Mutating a nanobody against NrdH-redoxin

The target is NrdH-redoxin: MTNPSDQQIEFYWRPGCPFCMTLERSLNKLNVPYAKRNIWENPADAAFVRSVANGNEVVPTVRIGGTSLVNPSAQQVVTTTNAELPGLLESPTQKSAGFRRRLRR

The starting nanobody is: QVQLQESGGGLVQAGGSLKLSCTASGLISSIGAMGWFRQIARKKREFVASINLNLGRINYLDSVKGRFIISRDDAKNTLYLQMNSLKPEDTAVYYCAARLKIIVRSGSDRLFYWGQGTQVTVSS

The predicted pose of the binder on its target:
Amino acid sequence: MTNPSDQQIEFYWRPGCPFCMTLERSLNKLNVPYAKRNIWENPADAAFVRSVANGNEVVPTVRIGGTSLVNPSAQQVVTTTNAELPGLLESPTQKSAGFRRRLRR
Amino acid sequence: QVQLQESGGGLVQAGGSLKLSCTASGLISSIGAMGWFRQIARKKREFVASINLNLGRINYLDSVKGRFIISRDDAKNTLYLQMNSLKPEDTAVYYCAARLKIIVRSGSDRLFYWGQGTQVTVSS
Repeated sequence: MTNPSDQQIEFYWRPGCPFCMTLERSLNKLNVPYAKRNIWENPADAAFVRSVANGNEVVPTVRIGGTSLVNPSAQQVVTTTNAELPGLLESPTQKSAGFRRRLRR
Repeated sequence: QVQLQESGGGLVQAGGSLKLSCTASGLISSIGAMGWFRQIARKKREFVASINLNLGRINYLDSVKGRFIISRDDAKNTLYLQMNSLKPEDTAVYYCAARLKIIVRSGSDRLFYWGQGTQVTVSS
């Protein structure tokens, strides 16, 4: 059975993280939908990040389907999303972005 | 590191079929997804098909849906692409690609390990 989180982009971050702010700004500019996961608010989210970042709480970390990206660029997020969740990202030149974002804090 | 070796390309008449194979070696437990891309001369490499190895999710380029079938043999670490109802516009070098489960940015945006490619030529 597919976990609902495997159908969306999950953005792991913490308050005050400059790299997180930079990546978030880039993703928003590209109209990339994502669910935010604050690792300081949820121990399970911090544990997930440690499991993919050699035991460290490296943020930003982005999970897309079965792939985890540690400290990625926005281009890496877009390219991986097109491979893992085809159709989630609409081309701006072809049609308006009609994202169905499942709200997460 | 991961190594990929393709085989099965060749010349075929329009309407015919070919089956491509791609065998993975090296750190295969780190592979999260595999797929096929193709490159027509002087064009960018184009996604064709992929499979997520953990979730089983399969994706196809719209123009090949219903004609191409991706599959795998886990015991042989081999990915296949069955290409049916081939058209001359399917002529390209076909590349096997693998993506790791975990990708740590290391100064570049590279996401894939690639094979050397196999030529598929579809004559009219």

Every structure and binding outcome here comes from prediction, and nothing has been measured.

The first trial is N59S/R99K/F112L. The binder's N59 hydrogen-bonds to the backbone of target A83, R99 pairs with target E84 and bonds to target T67, and F112 grazes target T79. The variant comes out far behind in the prediction, so the starting design remains the parent sequence. No reliable complex emerges, perhaps because serine and lysine cannot reproduce those polar contacts.

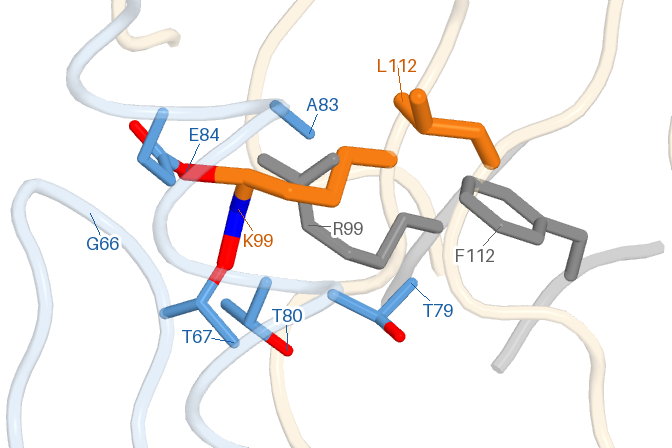
R99K and F112L are shown near target T67, T79 and E84, with old side chains gray, new ones orange and target residues blue. In every panel, a dashed line is a polar contact in that particular model; some don't hold up in repeat predictions, and the text doesn't count them.

In L100K/S108Y/L111V, L100 and S108 only skim the target, while L111 rests against target Q76 and T79. This is a much poorer predicted binder. Its placement is uncertain, leaving no contacts to explain why.

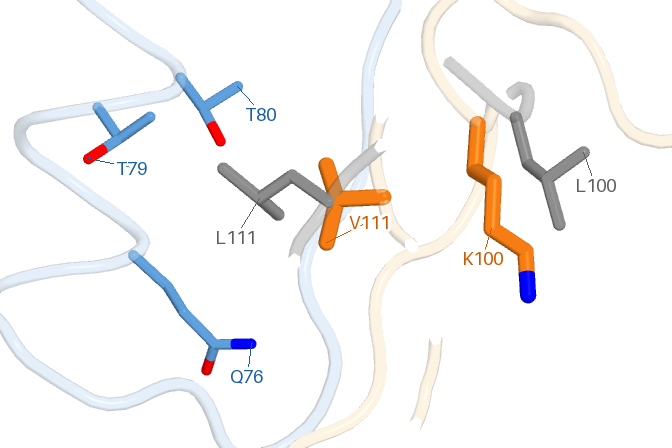
L111V and L100K are shown with target Q76, T79 and T80.

Next, R57S/I102L/R110S replaces two arginines at the fringe of the interface and an isoleucine lying against target V52. The prediction puts it far behind, without a dependable binding mode. Either the lost charges or the different branching at 102 could be responsible.

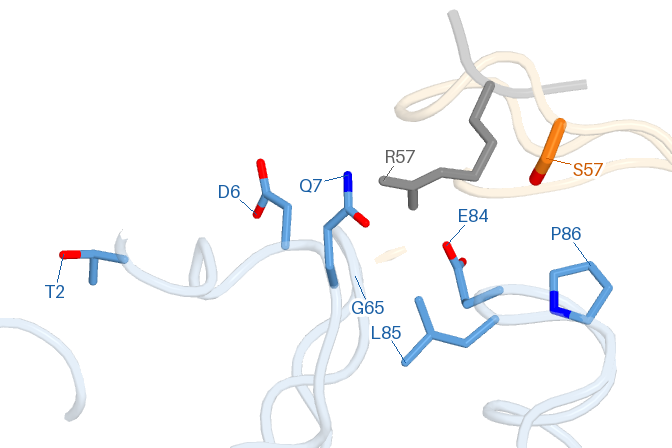
R57S is shown near target D6, Q7 and E84.

S50M/R99K/I103F alters S50, which brushes target A83, along with R99 and I103. In CDR3, the third binding loop, I103 touches target L69 and makes backbone hydrogen bonds with target S68 and V70. The variant comes out behind in the prediction and cannot be placed with confidence. Added bulk is one possible cause.

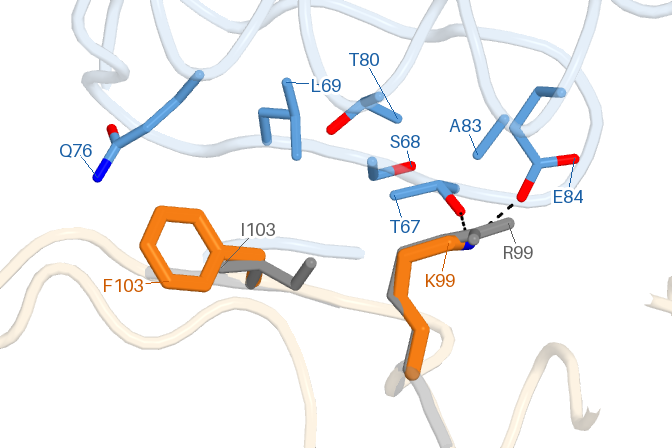
I103F and R99K are shown with target T67, L69 and E84.

In N52R/R57K/L111I, the original N52 hydrogen-bonds to target E84, R57 is peripheral, and L111 meets target Q76 and T79. The result is a better predicted binder and becomes the parent sequence. R52 forms salt bridges with target D6 and E84 and lies against target G65 and G66. Since K57 stays peripheral and I111 keeps the same partners, the likeliest reason is the long, positive arginine reaching both acids.

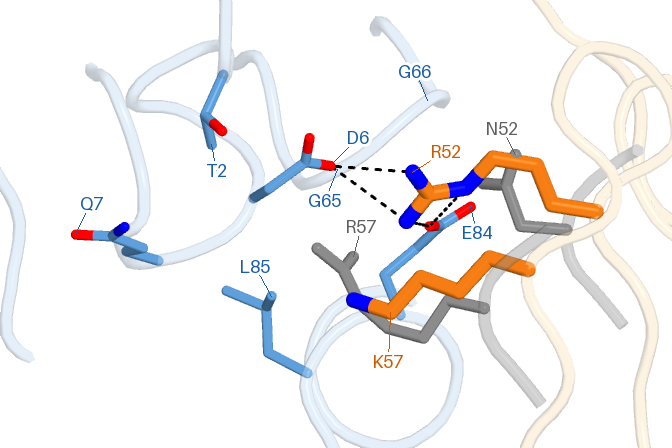
N52R and R57K are shown near target D6, G65 and E84.

I102L/I103L changes the neighbors that contact target V52, T67 and L69. It falls far behind the parent sequence in the prediction, with no trustworthy pose. Leucine matches isoleucine in size but branches farther from the backbone, so shape may matter here as much as hydrophobicity.

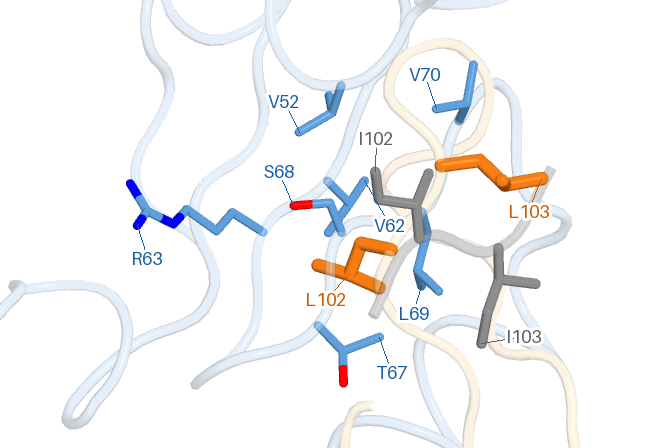
I102L and I103L are overlaid on the earlier pose beside target V52, T67 and L69.

K101Y/I103F/F112P involves two residues whose backbones pair with target S68, plus a ring resting on target T79. Predicted binding is much poorer, and the complex is unresolved. Larger rings and a rigid proline could distort the loop.

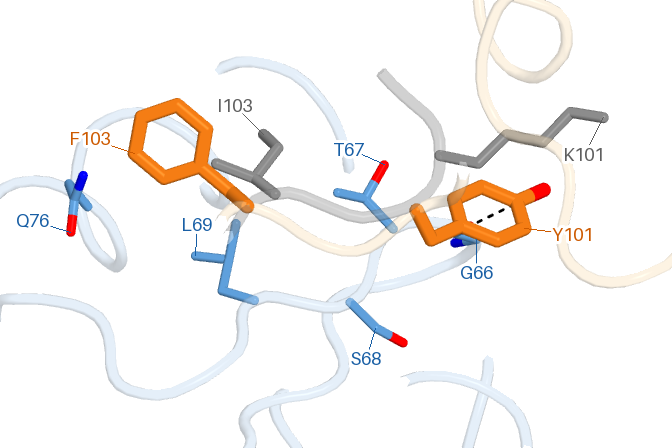
I103F and K101Y are shown with target T67, S68 and L69.

A33T/R99I replaces an alanine with no steady contact and the arginine that engages target T67 and E84. This pair comes out ahead in the prediction and is carried forward. T33 now hydrogen-bonds to target E84, I99 sits against target T67, and framework residue F47 reaches target P86, although R52 loses its salt bridge to target E84. Threonine may take over the polar role of R99, letting position 99 be hydrophobic.

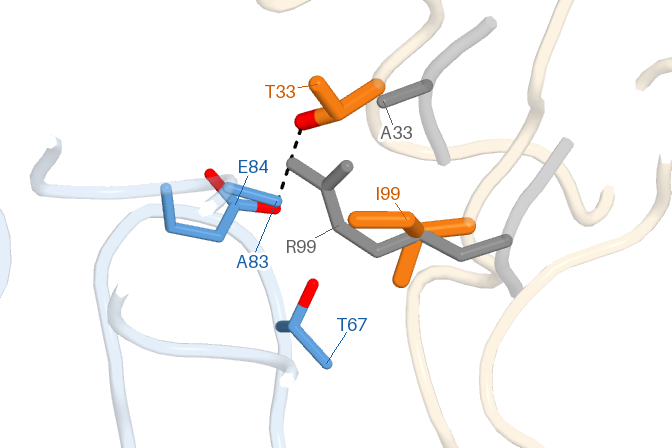
R99I and A33T are shown with target T67, A83 and E84.

In V104A/R110I, the valine leans on target V70 and the arginine grazes target Q76. The variant is a far poorer predicted binder with no settled orientation. Alanine may be too small to preserve the hydrophobic contact.

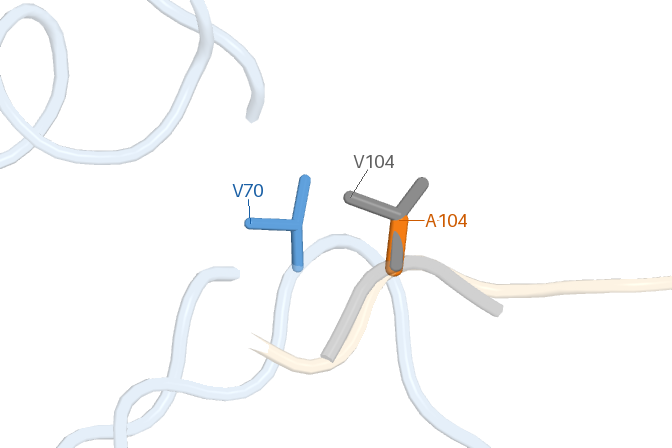
V104A is shown beside target V70.

K57R/V104L changes the same valine and a lysine that just reaches target D6. It comes out behind in the prediction. R57 contacts target D6 and L104 still meets target V70, but the binder's R105 loses target P72 and S73, suggesting that leucine shifts its neighbor.

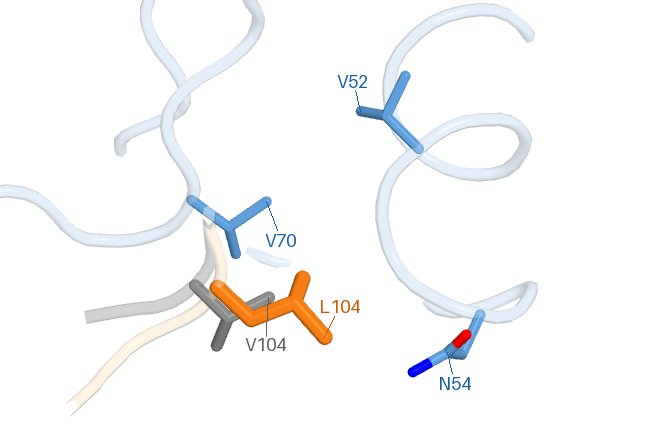
V104L is shown with target V52, N54 and V70.

With N59M/S108L/I111Q, the affected contacts are N59 with target P86, S108 faintly with target Q76, and I111 with target Q76 and T79. The prediction places this variant far behind. Q111 gains hydrogen bonds to target T80 and the backbone of target Q76, yet V104 leaves target V70 and D109 loses its bond to target S73. The new polar contacts may come at the expense of the loop's overall fit.

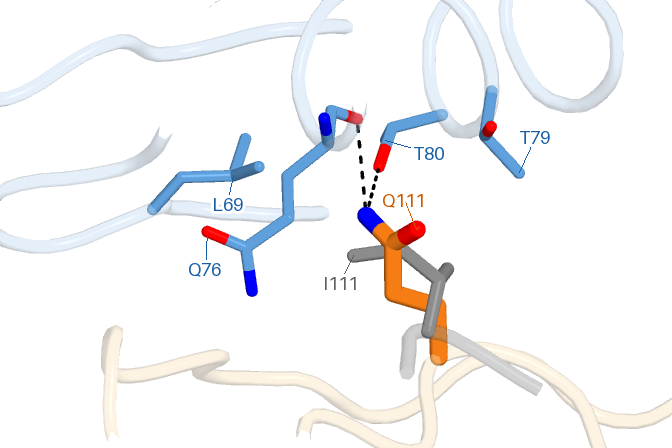
I111Q is shown with target Q76, T79 and T80.

K57N/I99V/K101G changes the peripheral K57, the I99 that touches target T67, and the K101 whose backbone pairs with target S68. It is a much poorer predicted binder and lacks a reliable pose. Glycine's flexibility could loosen the backbone pairing, though the smaller valine may also contribute.

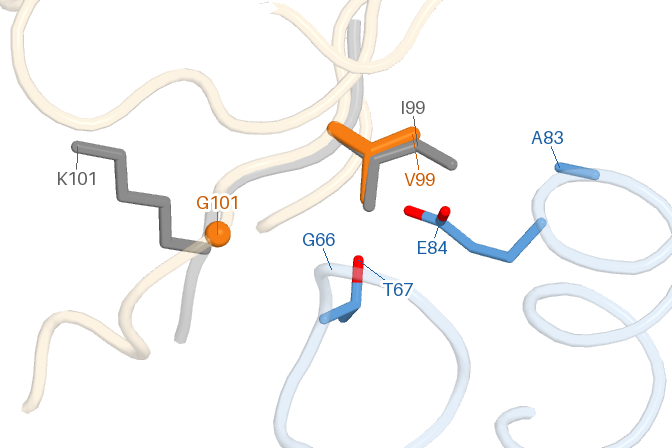
I99V and K101G are overlaid on the earlier pose near target G66, T67 and E84.

In K57G/R105Y/I111V, K57 skims target D6 and I111 meets target Q76 and T79. R105 pairs its backbone with target V70 and lies along target N71, P72 and S73. The variant comes out ahead in the prediction and becomes the parent sequence. Y105 keeps only the backbone bond, while V111 adds target T80. Elsewhere, F47 reaches target A83, and S50 and R52 bond to the backbones of target A83 and E84, respectively. The smaller valine may let the binder settle closer to this target helix.

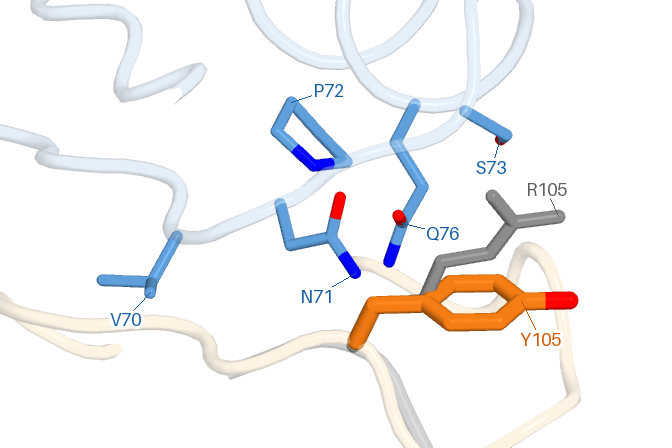
R105Y is shown with target V70, N71, P72 and S73.

L100P/Y105R/V111I replaces a leucine that brushes target T67 and reverses the latest changes beside target V70 and T80. It comes out about level in the prediction, and the parent sequence stays. The P100 backbone bonds to target T67 and R105 regains its former contacts, but S50, D109 and R110 lose hydrogen bonds to the target. Gains and losses appear to cancel.

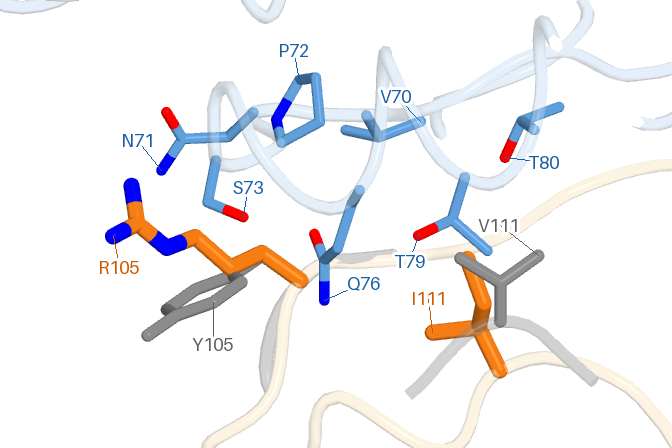
Y105R and V111I are shown with target V70, S73, Q76 and T80.

Y105R/V111I makes those two reversals while keeping L100. This is a poorer predicted binder than the parent sequence. R105 again lies along target N71 to S73, but position 111 loses target T80, F47 loses target A83, and R110 loses its backbone bond to target Q76. Helix contacts thus seem worth more than those of R105. Comparison with the previous trial also suggests that P100 helps in this background.

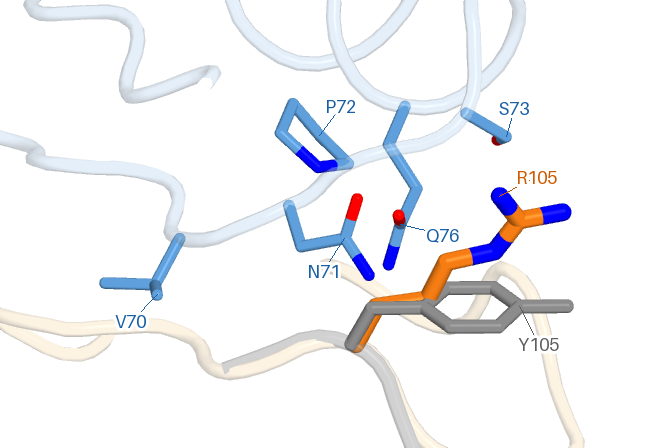
Y105R is shown near target N71, P72 and S73.

R52P/I103L/D109N changes the arginine that again bridges target D6 and E84, the isoleucine on target T67 and L69, and the aspartate bonded to target S73. It lands far behind in the prediction, with no convincing complex. Proline cannot form salt bridges, which is one of several plausible causes.

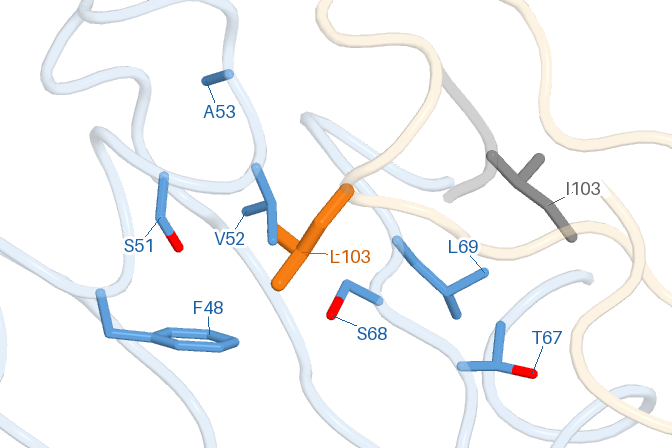
I103L is overlaid on the earlier pose near target T67, S68 and L69.

In T33R/I102Y/I103Y, the threonine bonds to target E84 and the isoleucines contact target V52, T67 and L69. A much poorer predicted binder results, and its position is uncertain. All three replacements are larger and may crowd the interface.

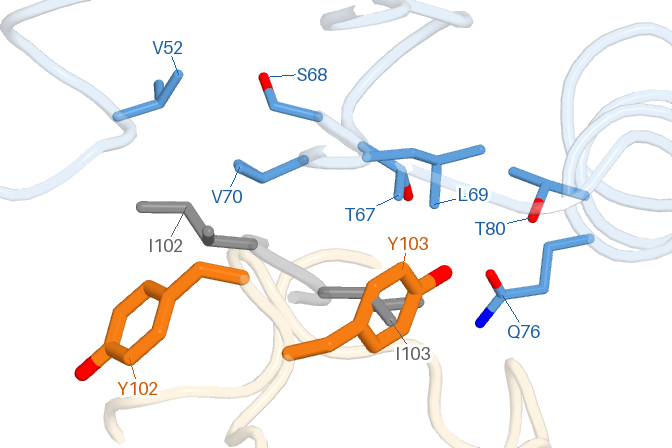
I102Y and I103Y are overlaid on the earlier pose beside target V52, T67 and L69.

L100S/D109Q alters a light contact with target T67 and the aspartate engaging target S73 and Q75. The variant trails far behind in the prediction and finds no dependable pose. A short, negative side chain may suit the start of the target helix better than glutamine does.

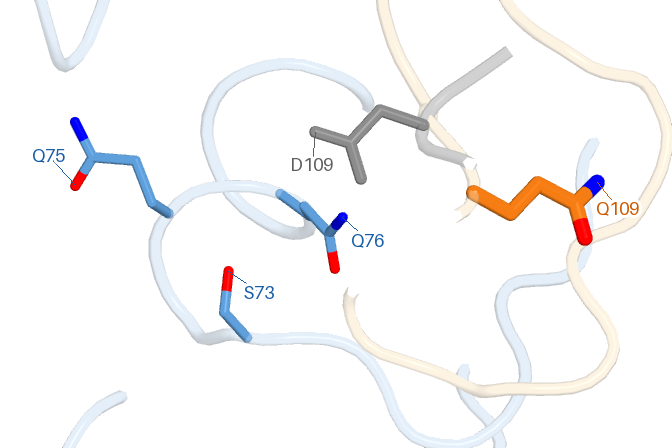
D109Q is shown with target S73, Q75 and Q76.

In I102M/R110K/F112Y, I102 touches target V52, the R110 backbone bonds to target Q76, and F112 rests on target T79 and A83. Predicted binding is far poorer. Without a reliable complex, the reason these conservative mutations cost so much is unclear.

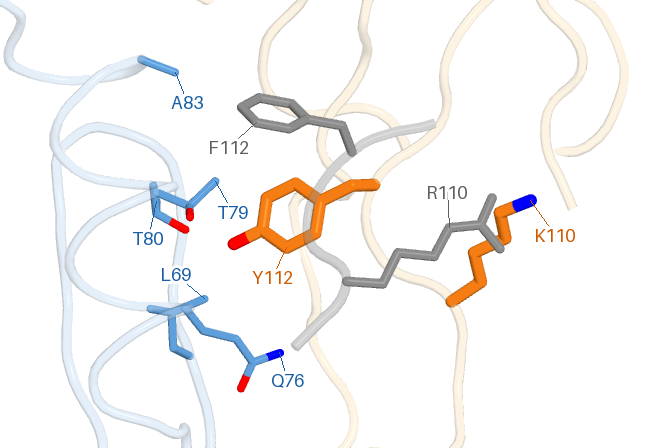
F112Y and R110K are overlaid on the earlier pose near target Q76, T79 and A83.

The best design carries A33T/N52R/R57G/R99I/R105Y/L111V and is a far better predicted binder than the starting nanobody.

Its sequence is: QVQLQESGGGLVQAGGSLKLSCTASGLISSIGTMGWFRQIARKKREFVASIRLNLGGINYLDSVKGRFIISRDDAKNTLYLQMNSLKPEDTAVYYCAAILKIIVYSGSDRVFYWGQGTQVTVSS

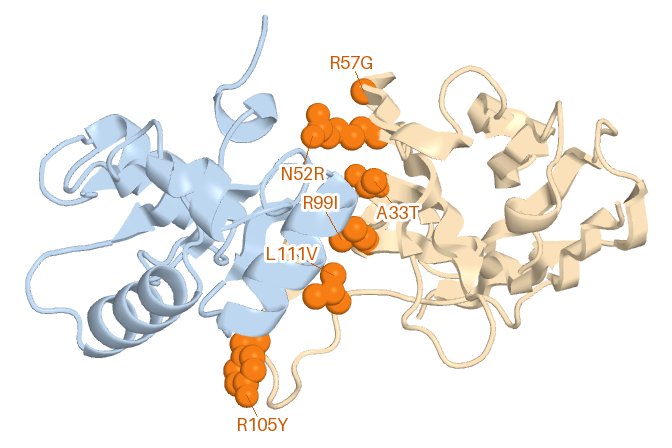
The final complex is shown with the target pale blue, the binder pale orange and the mutated side chains as orange spheres.

Against this target, the predictions favor a CDR3 whose backbone at 101, 103 and 105 pairs with the strand containing target S68 and V70. They favor I102, I103 and V104 along it, hydrophobic residues whose branching near the backbone suits an extended chain, with I99 against target T67. They also favor a long, positive R52 between target D6 and E84, and a small hydrogen-bonding T33 beside target E84. Along the target helix, the preferred set is an acidic D109, a compact V111 (in combination with Y105), and aromatic F47 and F112, with polar S50 and N59 bonding to the target backbone.

The predictions disfavor variants that reshape binder positions 102 to 104, replace K101, D109 or F112, or put glutamine at 111, even when new hydrogen bonds appear. Because these mutations come in groups, the warnings are firmer for the combinations than for any single residue.